# Shaping a nanobody against human KIAA0992

How does a binder grip a surface that is partly strand and partly loop? This site on the human KIAA0992 protein mixes greasy side chains with polar and charged ones, so a nanobody must cover nonpolar surface without stranding groups that need a hydrogen bond or an opposite charge. All structures and binding effects here are computed, not measured.

Target sequence: GSSGSSGFRPHFLQAPGDLTVQEGKLCRMDCKVSGLPTPDLSWQLDGKPVRPDSAHKMLVRENGVHSLIIEPVTSRDAGIYTCIATNRAGQNSFSLELVVAAKESGPSSG

Starting nanobody: QVQLVESGGGLVQAGDSLRLSCAASGRTSSIADLGWFRQAPGKERERVASIRSTDGITDYADSVKGRFTISRDNAKRTLYLQMNTLKPEDTAVYYCAALDEDYTLYWGQGTQVTVSS

Computed backbone of the complex, before any changes:
């Protein structure tokens, strides 16, 4: 549809690629977005909204920088993440896959 | 820290073409989006066209699609608006605008376009 009368639709200036993180560790997804009015961002995992809680934190920082921080990562966190930026002039998104590697017992096998 | 200067406006007849220019100076490397806006007497300012700095993707208001073309010359740091098949309803002051990565919005002084029937 048509854009609003006085805006720039969102676009991602920086976006993370696919990630592999060990279970129990920290995962950080940083992006930078432009647009006017300042876009609102939301995050989805496999099409379902990511709910903020003690292990899933969404930070809004200066100059369009946004983060999703997951600590500790569990196997339930694996999948396709989509970040959707929206303002009245339009929307844009990116996606990435998070692979959660099993917790290793260390190099005792070598 | 970005300065924008428009030129190319004037009085033309319906059906004519005009090309507007916008010279950018200052710290232009941080610009994320460039665009043309217009404001007719008694109306709110509206977006006409925009172009993204990173990939050059363009966006147009429905009222100008197929008639207007936004483009840029990065070497000259100049934004253009080619306006073909002008109509009296295109009469407005046309403004160049730039949005930087820190969400600062810069405007030019505007250039008048008047289309007579």
């Amino acid at each position: 549809g048509s854009s609003g009368s006085s805006g720039f639709r969102p676009h991602f200036l920086q976006a993370p690629g696919d990630l592999t993180v060990q279970e129990g560790k920290l995962c950080r997804m940083d992006c930078k977005v432009s647009g006017l009015p300042t876009p609102d961002l939301s995050w989805q995992l496999d099409g379902k909204p990511v709910r903020p809680d003690s292990a899933h934190k969404m930070l809004v920082r200066e100059n369009g920088v946004h983060s999703l921080i997951i600590e500790p990562v569990t196997s339930r966190d694996a999948g396709i993440y989509t970040c959707i930026a929206t303002n009245r002039a339009g929307q844009n998104s990116f996606s990435l896959e998070l692979v959660v590697a099993a917790k290793e017992s260390g190099p005792s096998s070598g | 820290q970005v300065q924008l200067v428009e030129s190319g406006g004037g009085l033309v007849q319906a059906g004519d073409s005009l090309r507007l220019s916008c010279a950018a100076s200052g710290r232009t490397s941080s610009i994320a989006d460039l665009g043309w806006f217009r404001q007719a007497p008694g109306k709110e300012r509206e977006r006409v066209a925009s172009i993204r700095s990173t990939d050059g993707i363009t966006d147009y208001a429905d009222s100008v699609k197929g008639r207007f073309t936004i483009s840029r010359d990065n070497a000259k740091r100049t934004l253009y608006l080619q306006m073909n098949t002008l109509k009296p309803e295109d009469t407005a002051v046309y403004y160049c605008a730039a949005l930087d990565e820190d969400y600062t919005l810069y405007w030019g002084q505007g250039t008048q376009v008047t289309v007579s029937s």

Numbering runs sequentially along each chain, without an antibody scheme. Mutations are always in the binder. Each candidate is built from, and compared with, the working design, meaning the best so far.

## Candidate 1

Q: Binder R52 lies in CDR2, and its contacts are unknown because the starting design has no reliable placement on the target. What does R52I do to predicted affinity?

A: It raises it greatly. The complex becomes well defined, with I52 resting against H11 on a target strand. A compact hydrocarbon probably suits that histidine ring better than a long, charged arginine. R52I enters the working design.

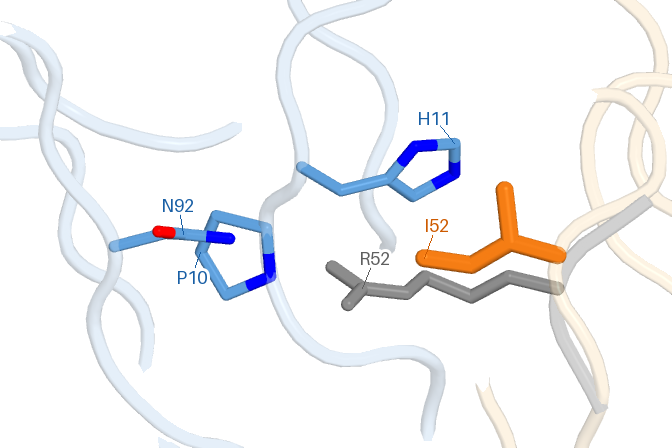
R52I near target P10, H11 and N92, with the old side chain gray, the new one orange and target residues blue. These views use one predicted model apiece and draw its polar contacts as dashes; the discussion ignores those that don't recur across predictions.

## Candidate 2

Q: Binder D33, in CDR1, touches target F8 and H11 and hydrogen-bonds to H11 and S34. Binder D59, in CDR2, forms a salt bridge with target R9. Is D33E+D59Q predicted to improve on the working design?

A: No, it is a large step backward, with no dependable binding arrangement. Glutamate may overshoot the hydrogen-bond partners, and glutamine lacks the charge for the salt bridge. Either could be responsible, and both are dropped.

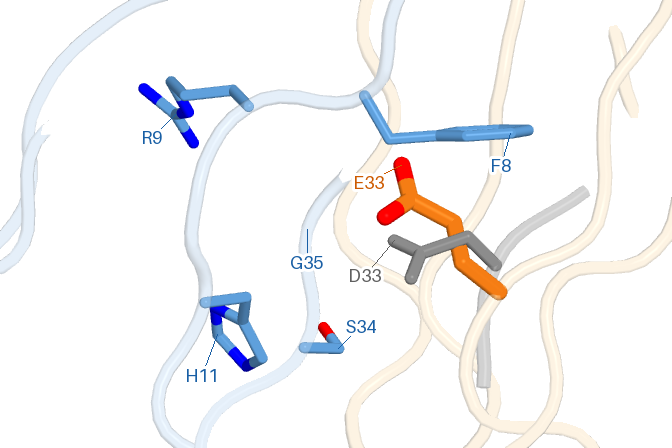
D33E beside target F8, H11 and S34.

## Candidate 3

Q: Binder G35 in CDR1 and A97 in CDR3 each graze F8 on a target loop. State whether G35L+A97V is favourable or unfavourable for modelled binding.

A: Strongly unfavourable, and the model cannot settle on a complex. These small residues may leave room for the phenylalanine ring that larger ones take away, though their separate effects are unknown. Neither mutation is kept.

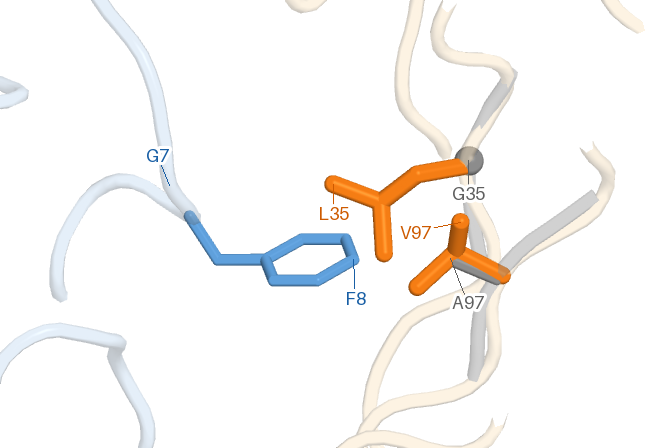
G35L+A97V overlaid on the working design's pose, near target G7 and F8.

## Candidate 4

Q: Binder I52 touches target H11. Binder Y103, in CDR3, hydrogen-bonds to the backbone of target V33 and lies against S34, T38, P39, N63 and G64. Should we worry about what I52N+Y103Q does to predicted binding?

A: Yes, it worsens. N52 still meets H11, while Q103 touches target S34 and bonds to the backbone of target G35. Binder D102 gains a salt bridge with target K32. A more polar partner for H11 or the loss of tyrosine's broad coverage could explain the decline. The pair is set aside.

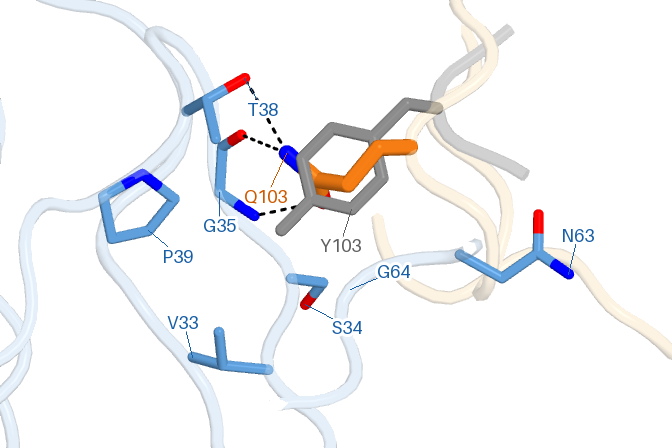
Y103Q among target V33, S34, G35, T38, P39 and N63.

## Candidate 5

Q: Binder E101, in CDR3, leans on target L13 and hydrogen-bonds through its backbone to target K32. How would E101M change the modelled interaction?

A: It would weaken it, so E101 stays. M101 touches L13 and K32 but lacks the backbone bond. Binder F37 gains contact with target S6, and binder Y103 loses target N63. These shifts do not clearly explain the result.

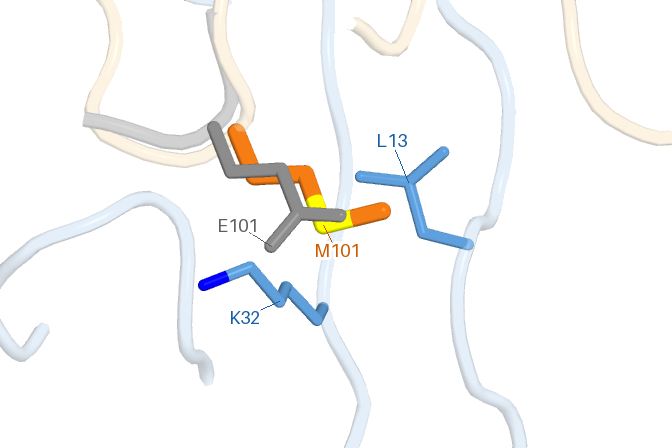
E101M beside target L13 and K32.

## Candidate 6

Q: Binder G35 brushes target F8, and binder D59 pairs with target R9. Is predicted binding lost with G35F+D59S?

A: Yes, it declines sharply, and no convincing complex emerges. The added ring may crowd F8, while serine cannot balance arginine's charge. The two effects cannot be separated, and both mutations are discarded.

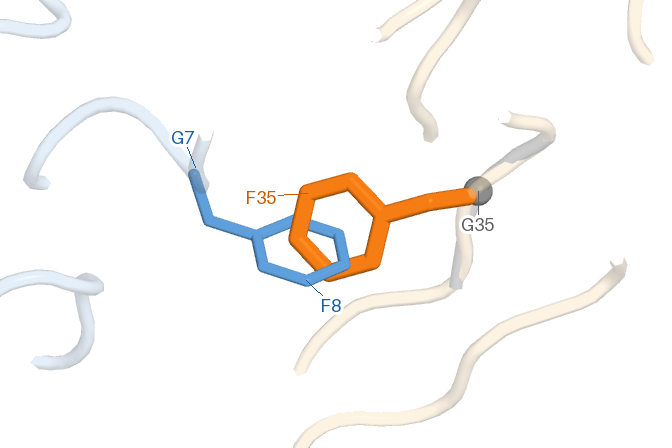
G35F superimposed on the working design's pose, near target G7 and F8.

## Candidate 7

Q: Binder D59 both rests against target R9 and forms a salt bridge with it. What does D59L alone do to predicted affinity?

A: It lowers it greatly, leaving the binder's placement uncertain. Leucine is close to aspartate in shape but uncharged, so the salt bridge is probably what matters. That also fits the candidates carrying glutamine or serine here. D59 stays.

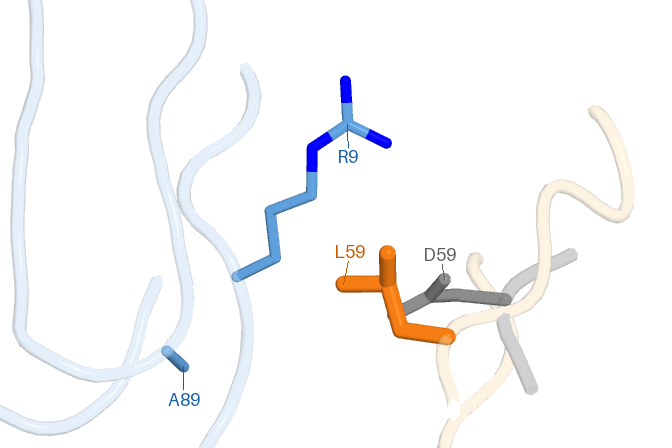
D59L near target R9 and A89.

## Candidate 8

Q: Binder A97 makes only light contact with target F8. Is A97T predicted to be an improvement?

A: No, it is far worse, with no trustworthy complex. Threonine branches close to the backbone, as the valine in candidate 3 does, so space beside F8 seems tight. A light contact need not mean there is room to fill. A97 stays.

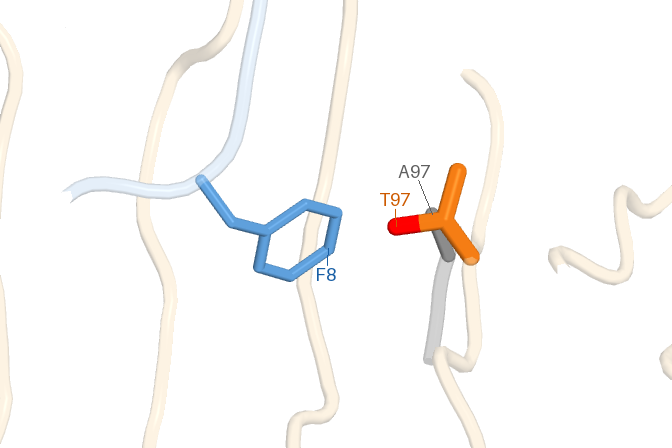
A97T next to target F8.

## Candidate 9

Q: Binder D55, in CDR2, has no lasting target contact. Binder E101 touches target L13 and makes a backbone bond to target K32. State whether D55N+E101I is favourable for modelled binding.

A: Favourable, and both mutations join the working design. N55 remains off the interface, while I101 meets target N63 in place of the old partners. Binder F37 gains target S6, and binder Y103 loses N63. Those last two shifts also accompany E101M, so the contacts offer little explanation, and neither mutation can claim the gain alone.

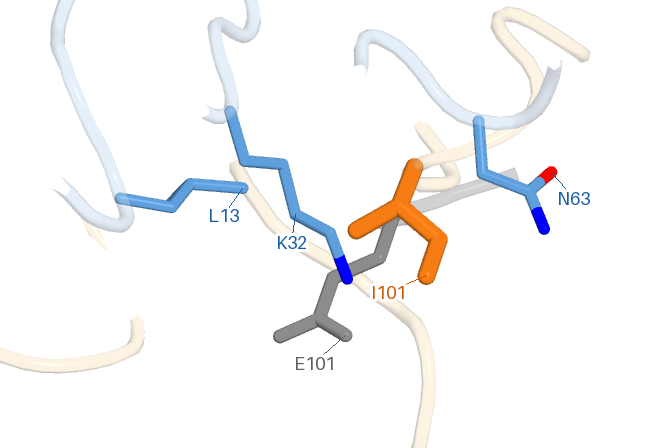
E101I with target L13, K32 and N63.

## Candidate 10

Q: Binder A32, in CDR1, sits against target L13, and binder I52 against target H11. Is A32V+I52R cause for concern about predicted binding?

A: Yes, it worsens greatly, and the binder no longer has a clear placement. Restoring arginine undoes candidate 1 and may be explanation enough, leaving valine's own effect unknown. Both are rejected.

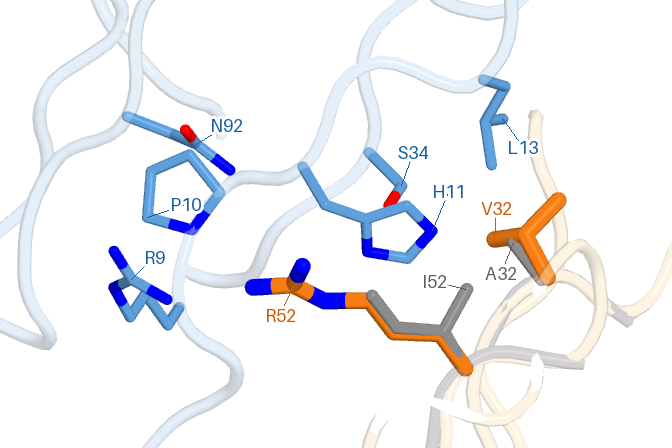
A32V+I52R near target H11, L13 and S34.

## Candidate 11

Q: Binder Y103 bonds to the backbone of target V33 and covers S34, T38, P39 and G64. Binder L105, also in CDR3, touches L36 on a target loop. How would Y103Q+L105I change the modelled interaction?

A: It would strengthen it, and both are kept. Q103 bonds to the backbone of target G35, and I105 retains L36. Binder I101 makes a backbone bond to target K32 and gives up target N63, which binder D102 now touches. Binder L99 loses L36.

The loop seems to settle differently, though the credit cannot be divided. Y103Q also appears in candidate 4, which hints that I52N may be the liability there.

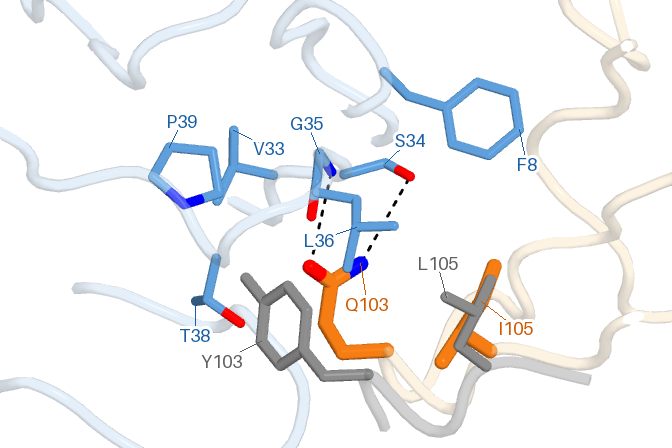
Y103Q+L105I along target V33, S34, G35, L36 and T38.

## Candidate 12

Q: Binder D33 touches target F8 and bonds to target H11 and S34, while binder Q103 bonds to the backbone of target G35. Is predicted binding lost with D33W+Q103H?

A: Yes, it falls steeply, with no reliable complex. Tryptophan is bulky and cannot accept aspartate's hydrogen bonds, and histidine may not reproduce glutamine's reach. Either could do the damage, and neither is kept.

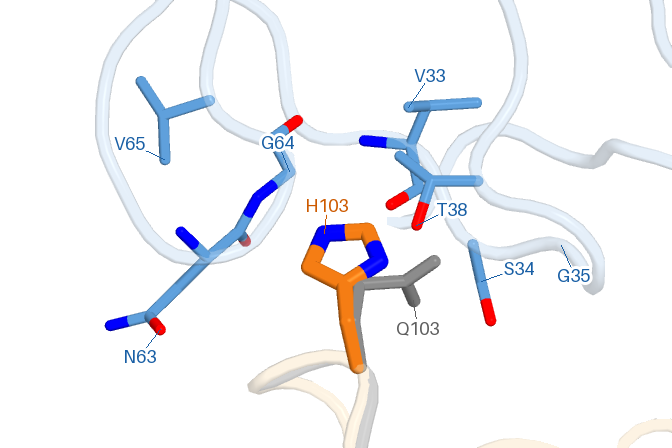
Q103H laid over the working design's pose, near target V33, S34, G35 and T38.

## Candidate 13

Q: In CDR3, binder D102 touches target N63 and binder I105 touches target L36. What does D102T+I105W do to predicted affinity?

A: It lowers it greatly, and the model finds no convincing fit. Tryptophan may be too large beside L36, or losing aspartate may disturb the loop. The pair is dropped.

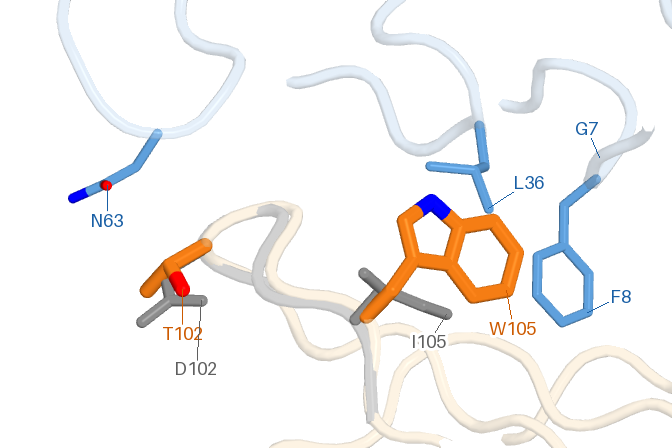
D102T+I105W overlaid on the working design's pose, with target F8, L36 and N63.

## Candidate 14

Q: Binder A32 meets target L13, and binder I52 meets target H11. Is A32M+I52F predicted to improve on the working design?

A: No, it is a large step backward, so neither is kept. M32 adds contact with target S34 and F52 with L13. Binder L99 regains target L36, and binder Q103 bonds to target T38. However, binder D33 loses both its contact and its hydrogen bond with H11, and binder I101 loses its backbone bond to target K32. The combined bulk probably pushes these polar partners apart.

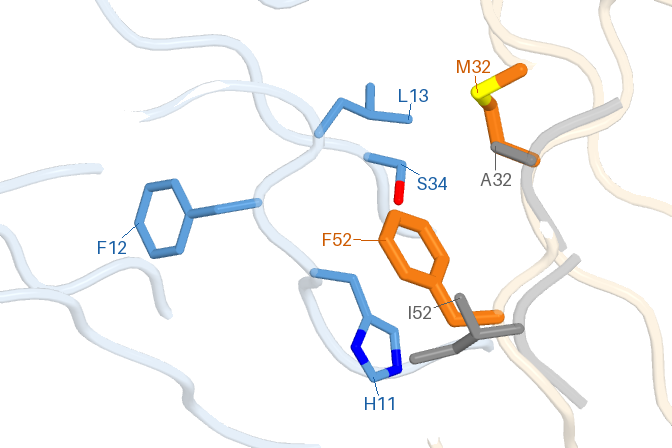
A32M+I52F against target H11, L13 and S34.

## Candidate 15

Q: Binder I105 lies against target L36. State whether I105P is favourable or unfavourable for modelled binding.

A: Favourable, and it enters the working design. P105 keeps the L36 contact, binder Q103 gains a hydrogen bond to target T38, and binder D59 picks up close contact with target R9. Proline plausibly offers a small nonpolar surface while holding CDR3 in a useful shape.

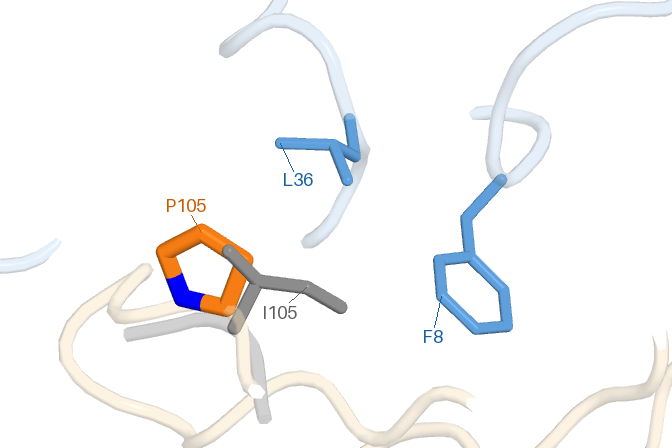
I105P near target F8 and L36.

## Candidate 16

Q: Binder S53 and T54, in CDR2, make no persistent contact with the target. Should we worry about predicted binding with S53A+T54S?

A: No, it seems essentially unchanged. A53 and S54 also stay clear of the target, which probably explains the tolerance. The working design remains as it is.

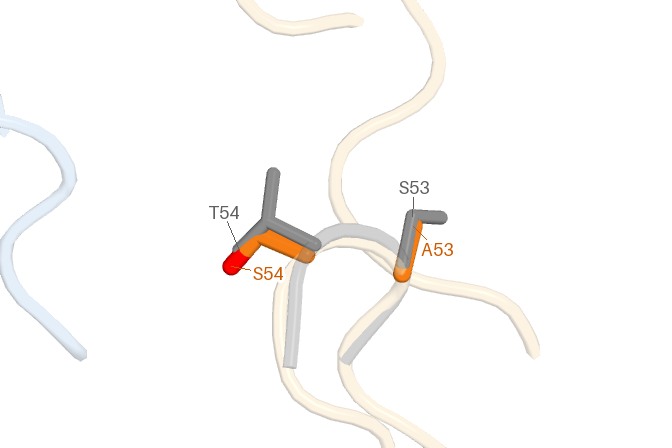
S53A+T54S, with no target residue near enough to draw.

## Candidate 17

Q: Binder I101 now touches target L13 and makes a backbone bond to target K32. How would I101Q change the modelled interaction?

A: It likely would not change it, so I101 stays. Q101 preserves both contacts, and binder D102 gains a salt bridge with K32 without evident benefit. A backbone bond needs no particular side chain, which may help explain why a polar residue serves equally well.

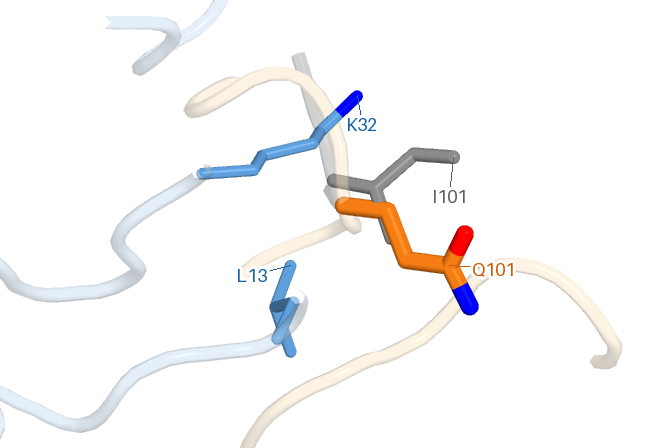
I101Q beside target L13 and K32.

## Candidate 18

Q: Binder P105 rests on target L36. Is predicted binding lost with P105G?

A: Yes, it declines greatly. G105 has no stable contact, although binder L99 reaches L36. Binder D33 no longer lies against target H11, binder I101 loses its bond to target K32, and binder D102 leaves target N63. Glycine removes both nonpolar surface and backbone restraint, probably loosening the wider interface. P105 stays.

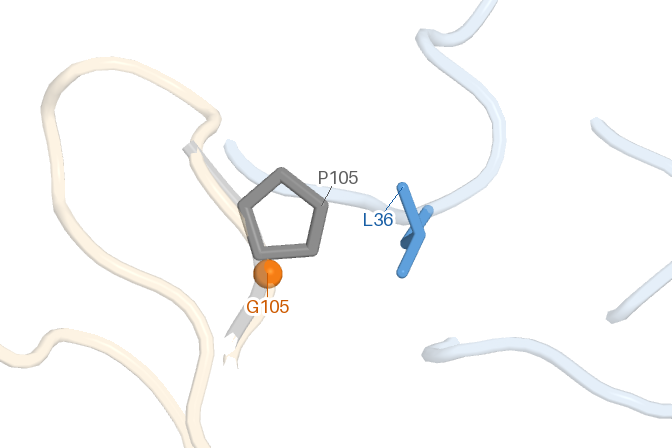
P105G next to target L36.

## Candidate 19

Q: Binder I101 contacts target L13 and bonds through its backbone to target K32. What does I101W do to predicted affinity?

A: It lowers it. W101 keeps the backbone bond and spreads across target L13, Q14 and K32. Yet binder R47 loses contact with target R9, and binder Q103 loses its bond to target T38. The large ring may shift the binder, gaining locally at a cost elsewhere. I101 stays.

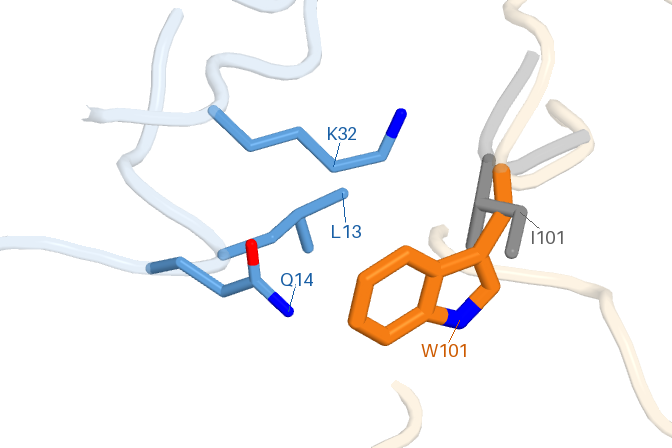
I101W against target L13, Q14 and K32.

## What this target wants from a binder

The best design is candidate 15, which carries R52I+D55N+E101I+Y103Q+L105P. It is predicted to bind far better than the start, with a well-defined interface.

Best sequence: QVQLVESGGGLVQAGDSLRLSCAASGRTSSIADLGWFRQAPGKERERVASIISTNGITDYADSVKGRFTISRDNAKRTLYLQMNTLKPEDTAVYYCAALDIDQTPYWGQGTQVTVSS

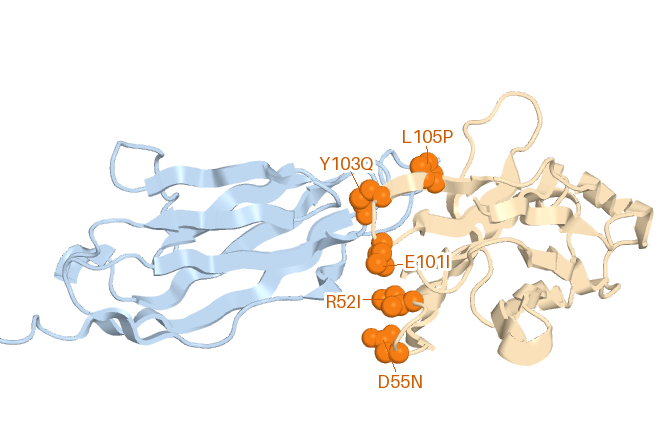
The whole final complex, with the target pale blue, the binder pale orange and side chains that differ from the start as orange spheres.

The predictions favour a snug home for target F8, formed by binder D33, F37, S50, A97 and L99, with positions 35 and 97 kept small. Framework R47 hydrogen-bonds to the backbone of target S5 and G7, despite lying near the like charge of target R9. That arginine appears to need the negative charge of binder D59.

Along the target strands, the model favours compact, nonpolar binder I52 against H11 and short, acidic D33 bonding to H11 and S34. Small binder A32 sits against target L13. Both D33 and A32 are changed only in pairs, so their case is less direct.

In CDR3, isoleucine or glutamine at 101 suits target L13 and K32, while methionine and tryptophan fare worse. Binder D102 meets target N63, Q103 supplies hydrogen bonds to target G35 and T38, and proline at 105 is the best partner tried for target L36.

The predictions argue against crowding target F8, neutralising binder D59, arginine at 52, glycine at 105, and bulk that adds contacts at the expense of existing hydrogen bonds.